# A nanobody against a bacterial phosphatidylinositol kinase

The surface this nanobody covers, on a bacterial protein described as a phosphatidylinositol kinase, combines a short helix, the face of several strands and a proline-bearing loop. Nonpolar side chains lie there among glutamates and an arginine.

Target sequence: MNRRGKVYYQEALAGHVGQREDGGYVFAYRPEYLAQPAARAVSLTLPLRPEAYESPVLFPFFSGLLAEGNLKELQCRLHRIDPDDDFTRLLKTTRHDVIGAVTVEEEAA

Starting nanobody: QVQLQESGGGLVQAGGSLRLSCAASGSVSSIDTMGWYRQAPGKQREFVAISHGETTIYAGSVKGRFTISRDNAKNTVYLQMNSLEPEDTAVYYCNVQIDLINYWGQGTQVTVSA

Backbone model:
């Protein structure tokens, strides 16, 4: 199963984040983004590079985009999301204005 | 399962040329990105060249000397390396990305003597 999110830096499509079937996570910058002289990393912990990042847990930068407290509860109820399913929350609830320049939008399979 | 088969490495004098190739086989229904990376002794692995669609990206140190190309029908990527310098000495790794997942070759040694 190859669930993916488009990762934007401001208005530019910077790359993709995905969850592997084994439950691990990947993030890769789009090559066309990397070719732009003004490209910026989405996080200091994810410097610009062409090879994908891999992690057994959701990258801390992305988990840091998720709402907490009452907003988390509201979003999970409205979208019918398991509150412990951080990756689904990332895909469904972070495409709008979050703190900082980075947003995530679920990509159709 | 994806398997990468690299060839073309070796020993060459400065100013010479080599052509690396890497064929991907197995579960290769759609390859997004193909590329070459290298790792010199005592250094971190660095990208050399990548190809995705019509976009190619080269490391500054090889631009103008190296050319990446690919044959999508054969799922094969090539690296033409011209005007080789001793600083190009490294193990060169093939990389393919399928659905964001990295697959790496075993590496092929390129040694450039003065």
């Amino acid at each position: 199963m190859n669930r993916r999110g488009k990762v934007y830096y401001q208005e530019a499509l910077a790359g993709h984040v995905g969850q592997r079937e084994d439950g691990g996570y990947v993030f890769a910058y789009r090559p066309e983004y990397l070719a732009q002289p003004a490209a910026r990393a989405v996080s200091l912990t994810l410097p610009l590079r062409p090879e994908a990042y891999e992690s057994p847990v959701l990258f801390p930068f992305f988990s840091g985009l998720l709402a907490e407290g009452n907003l988390k509860e509201l979003q999970c109820r409205l979208h019918r999301i398991d509150p412990d399913d951080d990756f689904t929350r990332l895909l469904k609830t972070t495409r709008h204005d979050v703190i900082g320049a980075v947003t995530v939008e679920e990509e159709a399979a | 399962q994806v398997q990468l088969q690299e060839s073309g490495g070796g020993l060459v004098q400065a100013g010479g040329s080599l052509r690396l190739s890497c064929a991907a086989s197995g579960s290769v229904s759609s390859i997004d990105t193909m590329g070459w990376y290298r790792q010199a002794p005592g250094k971190q692995r660095e990208f050399v060249a990548i190809s995705h669609g019509e976009t190619t990206i080269y490391a500054g140190s090889v631009k103008g000397r190296f050319t990446i190309s690919r044959d999508n029908a054969k799922n094969t990527v090539y690296l033409q390396m011209n005007s080789l310098e001793p600083e190009d000495t490294a193990v060169y790794y093939c990389n393919v990305q399928i659905d964001l997942i990295n697959y790496w070759g075993q590496g092929t040694q390129v040694t450039v003597s003065a």

Numbering runs sequentially along each chain, without an antibody scheme. All structures and binding changes here come from a computer model that scores predicted interfaces; none is measured.

Initially, the binder's CDR2 loop meets the target's helix at P31, E32, L34 and A35. CDR3 reaches the strand residues R4, H16 and V26, while framework Y37, F47 and W104 lie against the target's loop at P50 and E51. Each design makes one change to the running best, at first the starting nanobody.

## I to T at position 57

The binder's I57, in CDR2, rests against P31, L34 and A35 of the target's helix. With threonine there, the design ranks lower and has no reliable predicted placement. A smaller, more polar side chain probably covers this nonpolar patch less well.

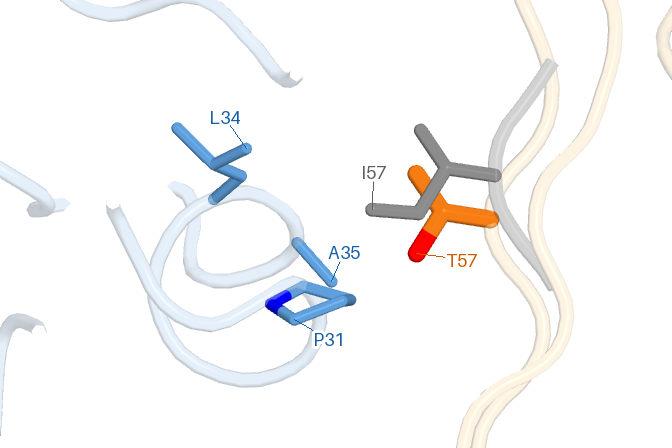
I to T at position 57 near target P31, L34 and A35, with the old side chain gray, the new orange and target residues blue. These views use one predicted model apiece and draw its polar contacts as dashes; some don't hold up in repeat predictions, and the text doesn't count them.

## L to V at position 100

In CDR3, L100 lies against the target's R4, H16 and V26. Valine is inferior by the score, and the binding arrangement becomes uncertain. It is nonpolar too, but one carbon shorter, and may not reach the strands.

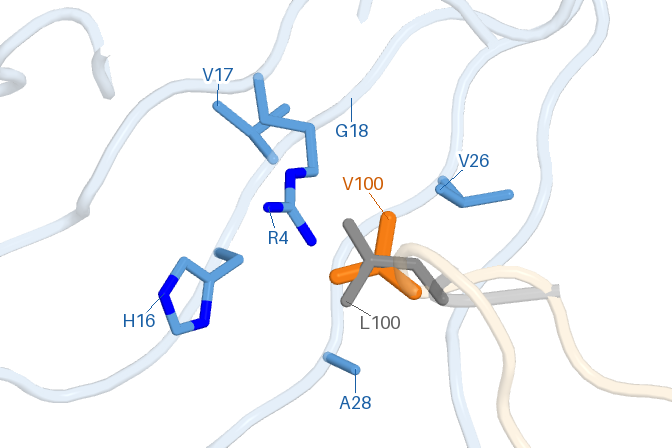
L to V at position 100, with target R4, H16 and V26.

## I to S at position 50

The binder's I50, in CDR2, touches the target's P50. Serine is computed to be unfavorable, with no dependable pose. A small hydroxyl-bearing side chain likely offers little to a proline's hydrocarbon ring.

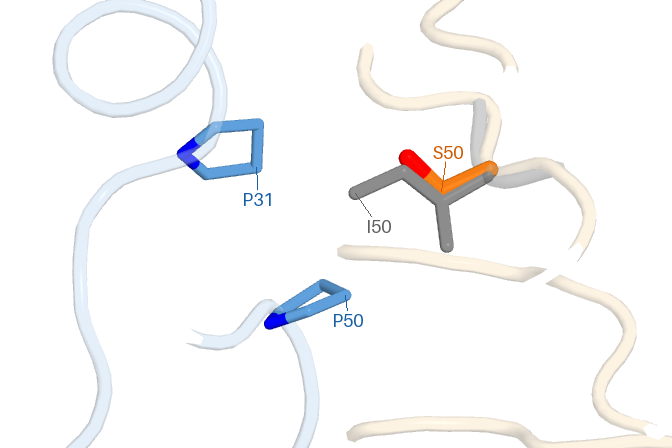
I to S at position 50, overlaid on the earlier pose, near target P31 and P50.

## I to A at position 50

Alanine now replaces the same isoleucine beside the target's P50. The design ranks lower and cannot be placed with confidence. Since alanine adds no polar group, lost bulk alone seems enough to hurt.

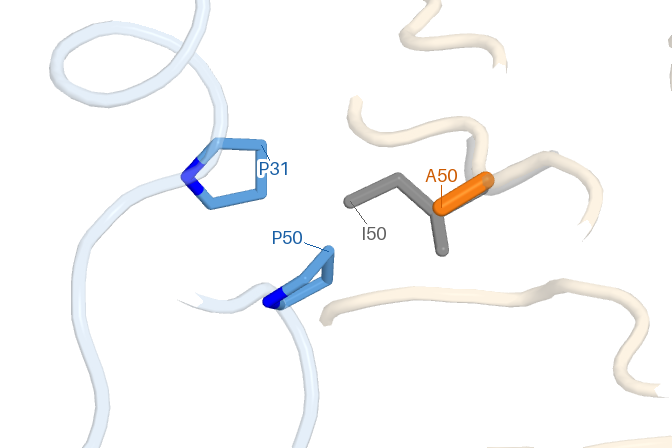
I to A at position 50, near target P31 and P50.

## I to D at position 50

This change puts aspartate where I50 meets the target's P50. It is inferior by the score, its pose unresolved. Like serine and alanine, aspartate lacks isoleucine's nonpolar bulk, and its charge is probably costly to shield from water.

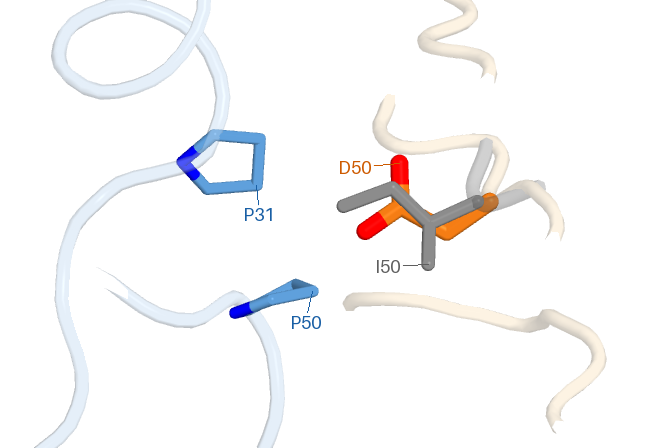
I to D at position 50, overlaid on the earlier pose, near target P31 and P50.

## N to W at position 102

The binder's N102, in CDR3, hydrogen-bonds to the backbone of the target's A52. Tryptophan ranks lower, leaving the docking in doubt. Its large ring may not fit where a compact polar group approaches the backbone.

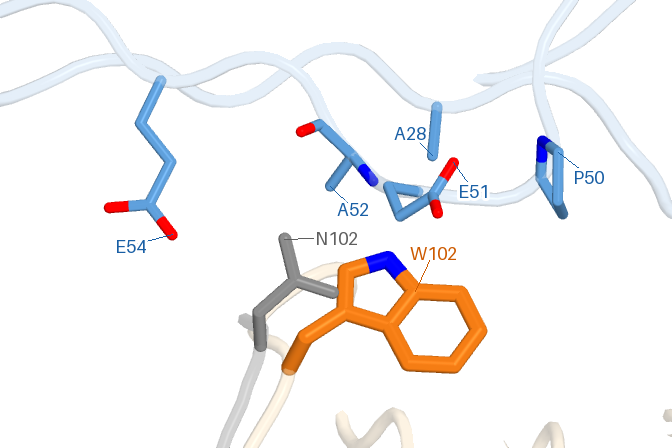
N to W at position 102, with target E51, A52 and E54.

## T to R at position 55

T55 of CDR2 sits against the target's E32. Arginine here is computed to be unfavorable, and no trustworthy pose emerges. Opposite charges could pair in principle, but the long side chain may be hard to accommodate.

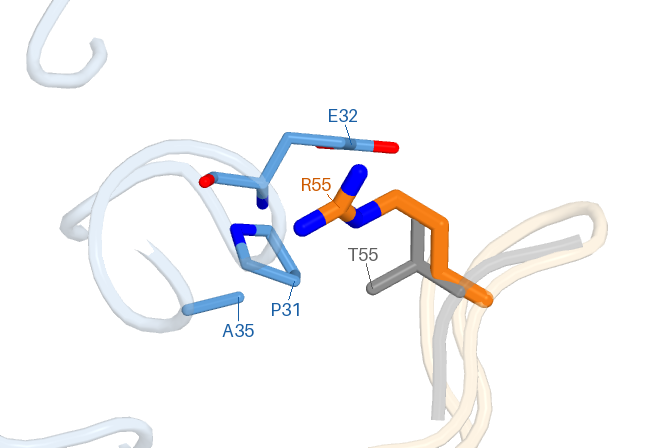
T to R at position 55, overlaid on the earlier pose, near target P31, E32 and A35.

## Q to R at position 97

Q97 of CDR3 only grazes the target's A28, P50, E51 and A52. With arginine the design ranks higher and becomes the running best.

R97 brushes the same residues just as lightly. Meanwhile the binder's Y37 loses a hydrogen bond to the target's E51 backbone, I50 leaves target P50, and L100 leaves target V26. These contacts do not explain the gain, though a positive charge may suit the nearby target glutamates.

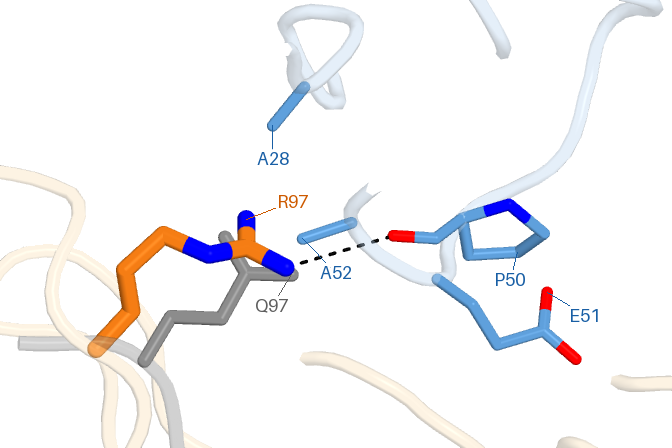
Q to R at position 97, with target A28, P50, E51 and A52.

## L to Q at position 100

In the running best, L100 contacts the target's R4, H16 and V17. Glutamine ranks far lower and yields no convincing placement. It has ample length, so its polar amide is the likely mismatch.

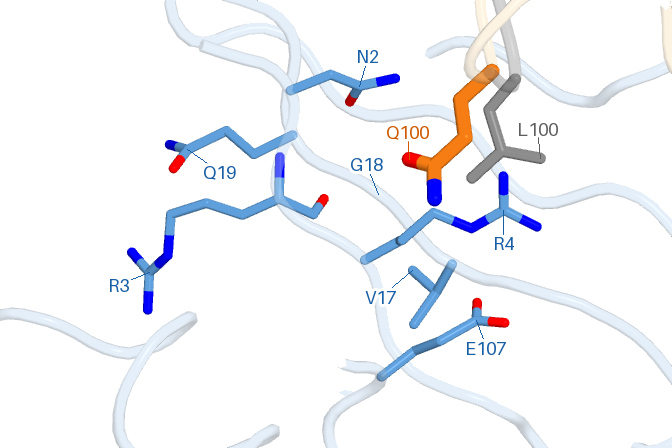
L to Q at position 100, overlaid on the earlier pose, near target R4, V17 and G18.

## L to V at position 100, with R97 present

Valine again replaces the leucine, which now lies on the target's R4, H16 and V17. The change is computed to be strongly unfavorable, with an uncertain pose. Nonpolar character without leucine's reach again appears insufficient.

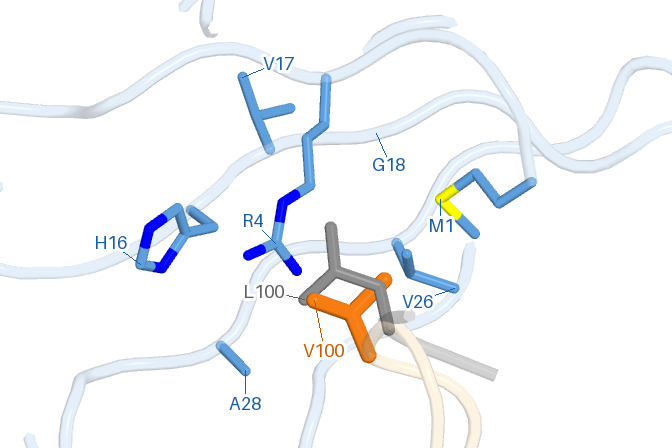
L to V at position 100, with target R4, H16, V17 and V26.

## H to W at position 52

The binder's H52, in CDR2, leans on the target's P31 and hydrogen-bonds to E32. Tryptophan is far inferior by the score, and its placement is unreliable. The larger ring probably cannot keep both interactions in the same space.

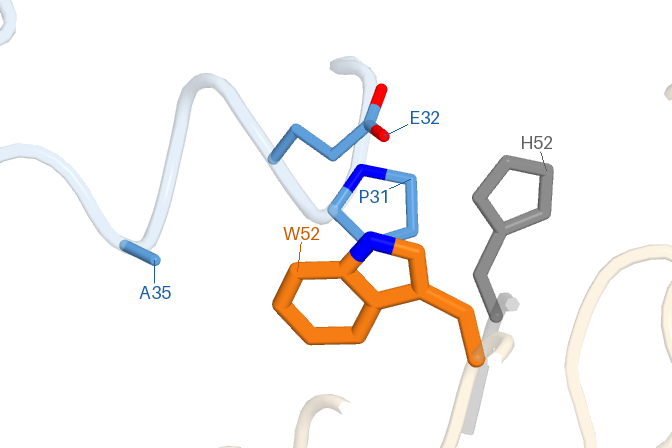
H to W at position 52, with target P31, E32 and A35.

## H to V at position 52

Valine takes the place of the histidine that engages the target's P31 and E32. This design ranks far lower, without a settled pose. Valine's side chain cannot hydrogen-bond; taken with tryptophan, this suggests that histidine's size and polar ring both matter.

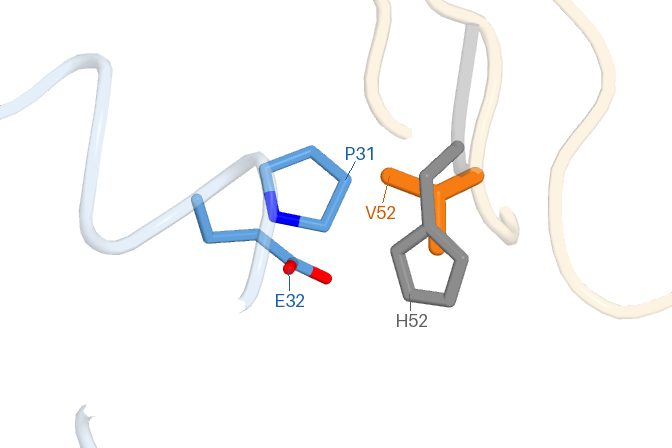
H to V at position 52, with target P31 and E32.

## N to D at position 102

In the running best, N102 hydrogen-bonds to the target's E54. Aspartate is superior by the score and is carried forward alongside R97.

D102 bonds instead to the target's A52 backbone. The binder's R97 now presses on target A52, D99 bonds to the backbone of target M1, and L100 regains target V26. A better seating of CDR3 as a whole may outweigh bringing an acid near E54.

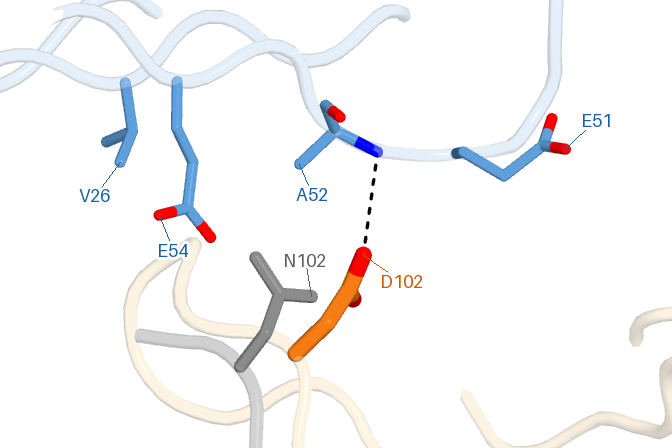
N to D at position 102, with target E51, A52 and E54.

## I to D at position 31

The binder's I31, in CDR1, makes no lasting contact with the target. The change to aspartate is computed to be favorable and joins R97 and D102 in the running best.

D31 makes no lasting contact either. The backbone hydrogen bonds from binder D99 to target M1 and binder D102 to target A52 disappear, and D102 sits near the similarly charged target E54. The contacts leave this gain unexplained.

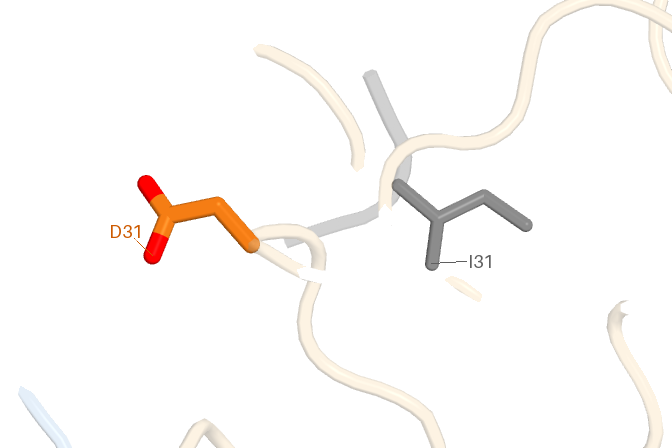
I to D at position 31, with the old binder overlaid on the new pose and no target residue close enough to draw.

## D to N at position 99

D99 of CDR3 forms a salt bridge with the target's R4. Asparagine ranks about level, so D99 stays. N99 still hydrogen-bonds to R4, suggesting that a neutral acceptor can serve about as well as a charge.

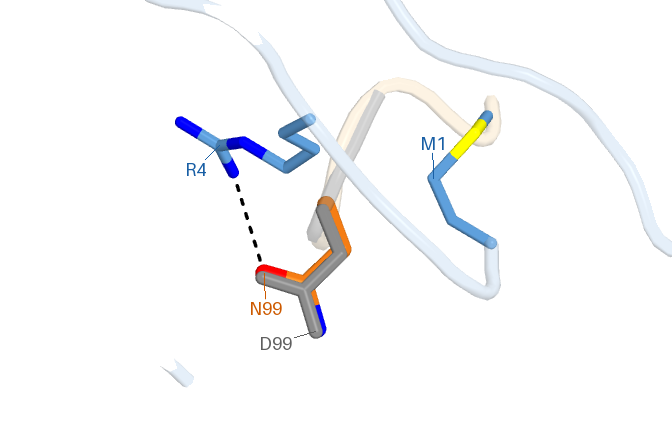
D to N at position 99, with target M1 and R4.

## R to L at position 97

R97 now hydrogen-bonds to the target's P50 backbone and rests on A52. Leucine leaves the score essentially unchanged, and R97 is kept.

L97 only skims the target's A28, P50 and A52. However, the binder's Y37 gains hydrogen bonds to target E51 and its backbone, I50 returns to target P50, and D102 no longer lies close to target E54. These shifts may offset the lost arginine contacts.

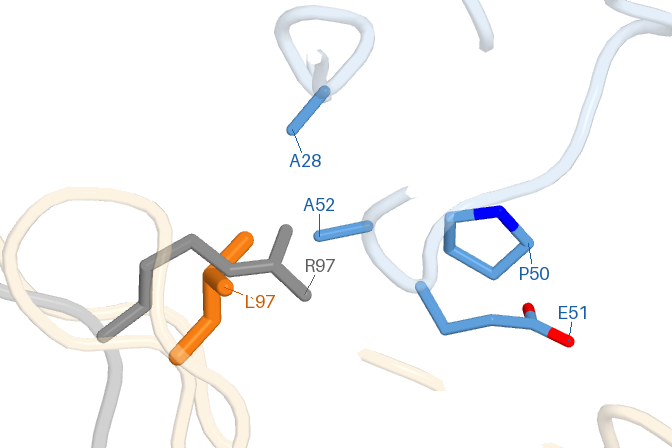
R to L at position 97, with target A28, P50, E51 and A52.

## L to K at position 100

L100 now nestles among the target's M1, R4, H16, V17 and V26. With lysine the design is far inferior by the score and lacks a credible pose. A positive charge probably suits neither the nonpolar residues nor neighboring R4.

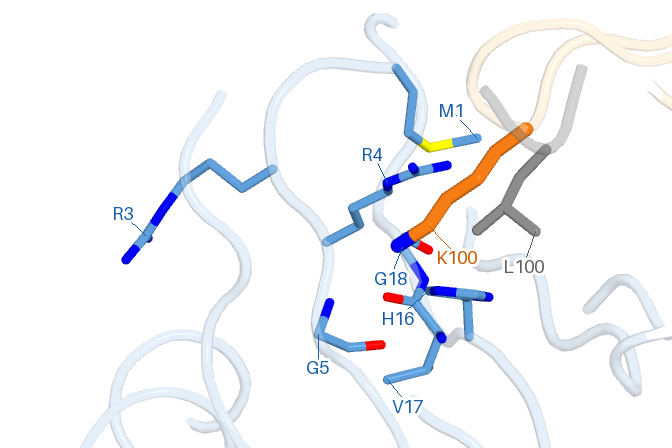
L to K at position 100, overlaid on the earlier pose, near target M1, R4, H16 and V17.

## T to Y at position 55

The binder's T55 touches the target's P31 and E32. Tyrosine ranks lower. It keeps E32 but trades P31 for A35, while the binder's L100 loses target V26. As with arginine, extra bulk may disturb the fit against the helix.

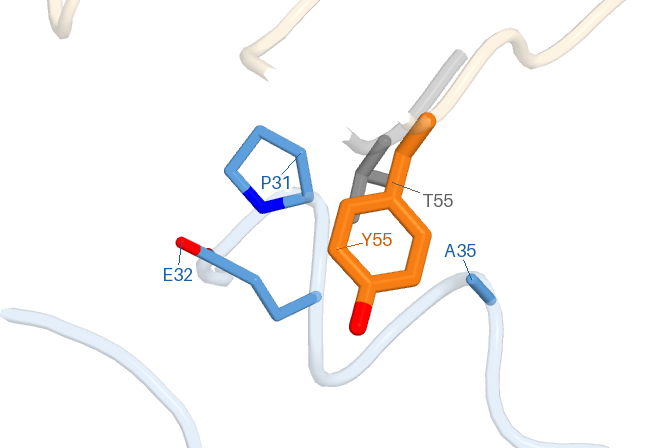
T to Y at position 55, with target P31, E32 and A35.

## L to S at position 100

Serine replaces the leucine lying among the target's M1, R4, H16, V17 and V26. The change is computed to be strongly unfavorable. S100 hydrogen-bonds to R4 but gives up leucine's packing; the binder's F47 gains contact with target E51, and R97 loses its packing against target A52. The new bond apparently cannot repay the lost nonpolar contact.

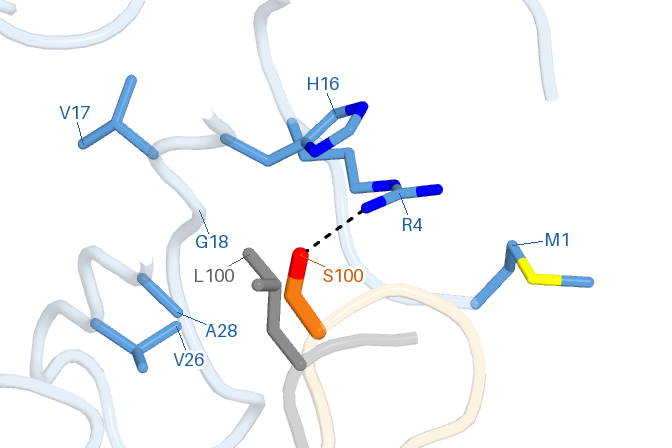
L to S at position 100, with target R4, H16, V17 and V26.

## The final design

The best design overall carries Q to R at position 97, N to D at position 102 and I to D at position 31. It ranks far higher than the start, and its predicted interface is confident.

Final nanobody: QVQLQESGGGLVQAGGSLRLSCAASGSVSSDDTMGWYRQAPGKQREFVAISHGETTIYAGSVKGRFTISRDNAKNTVYLQMNSLEPEDTAVYYCNVRIDLIDYWGQGTQVTVSA

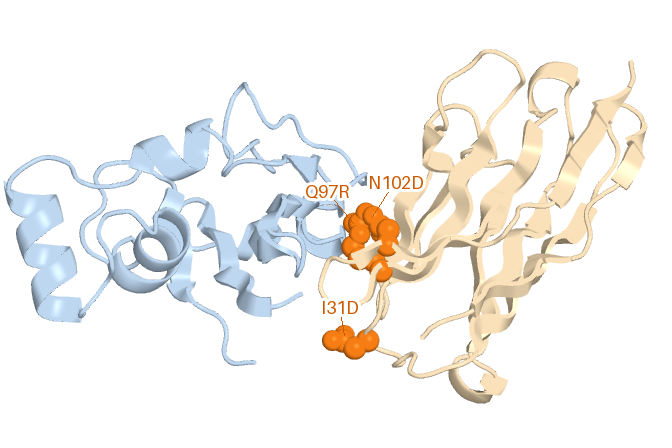
The final complex, with the target pale blue, the binder pale orange and the side chains that differ from the start as orange spheres.

## What this target wants from a binder

On the target's strands, the predictions favor leucine at binder position 100, apparently for its nonpolar reach; shorter, polar and positively charged replacements all rank lower. Beside it, either aspartate or asparagine at 99 can engage the target's R4.

Against the helix, they favor keeping CDR2 intact: isoleucines at 50 and 57 for nonpolar contact around the target's P31, histidine at 52 to bond with E32, and compact threonine at 55.

At the target's P50 to A52 loop, where framework Y37 and F47 also rest, arginine and leucine at binder position 97 score alike. Aspartate is favored at 102 and 31, although contacts explain the first only partly and the second not at all.

The predictions argue against shrinking the nonpolar side chains at 50, 57 and 100, replacing H52, or adding bulk at 55 and 102.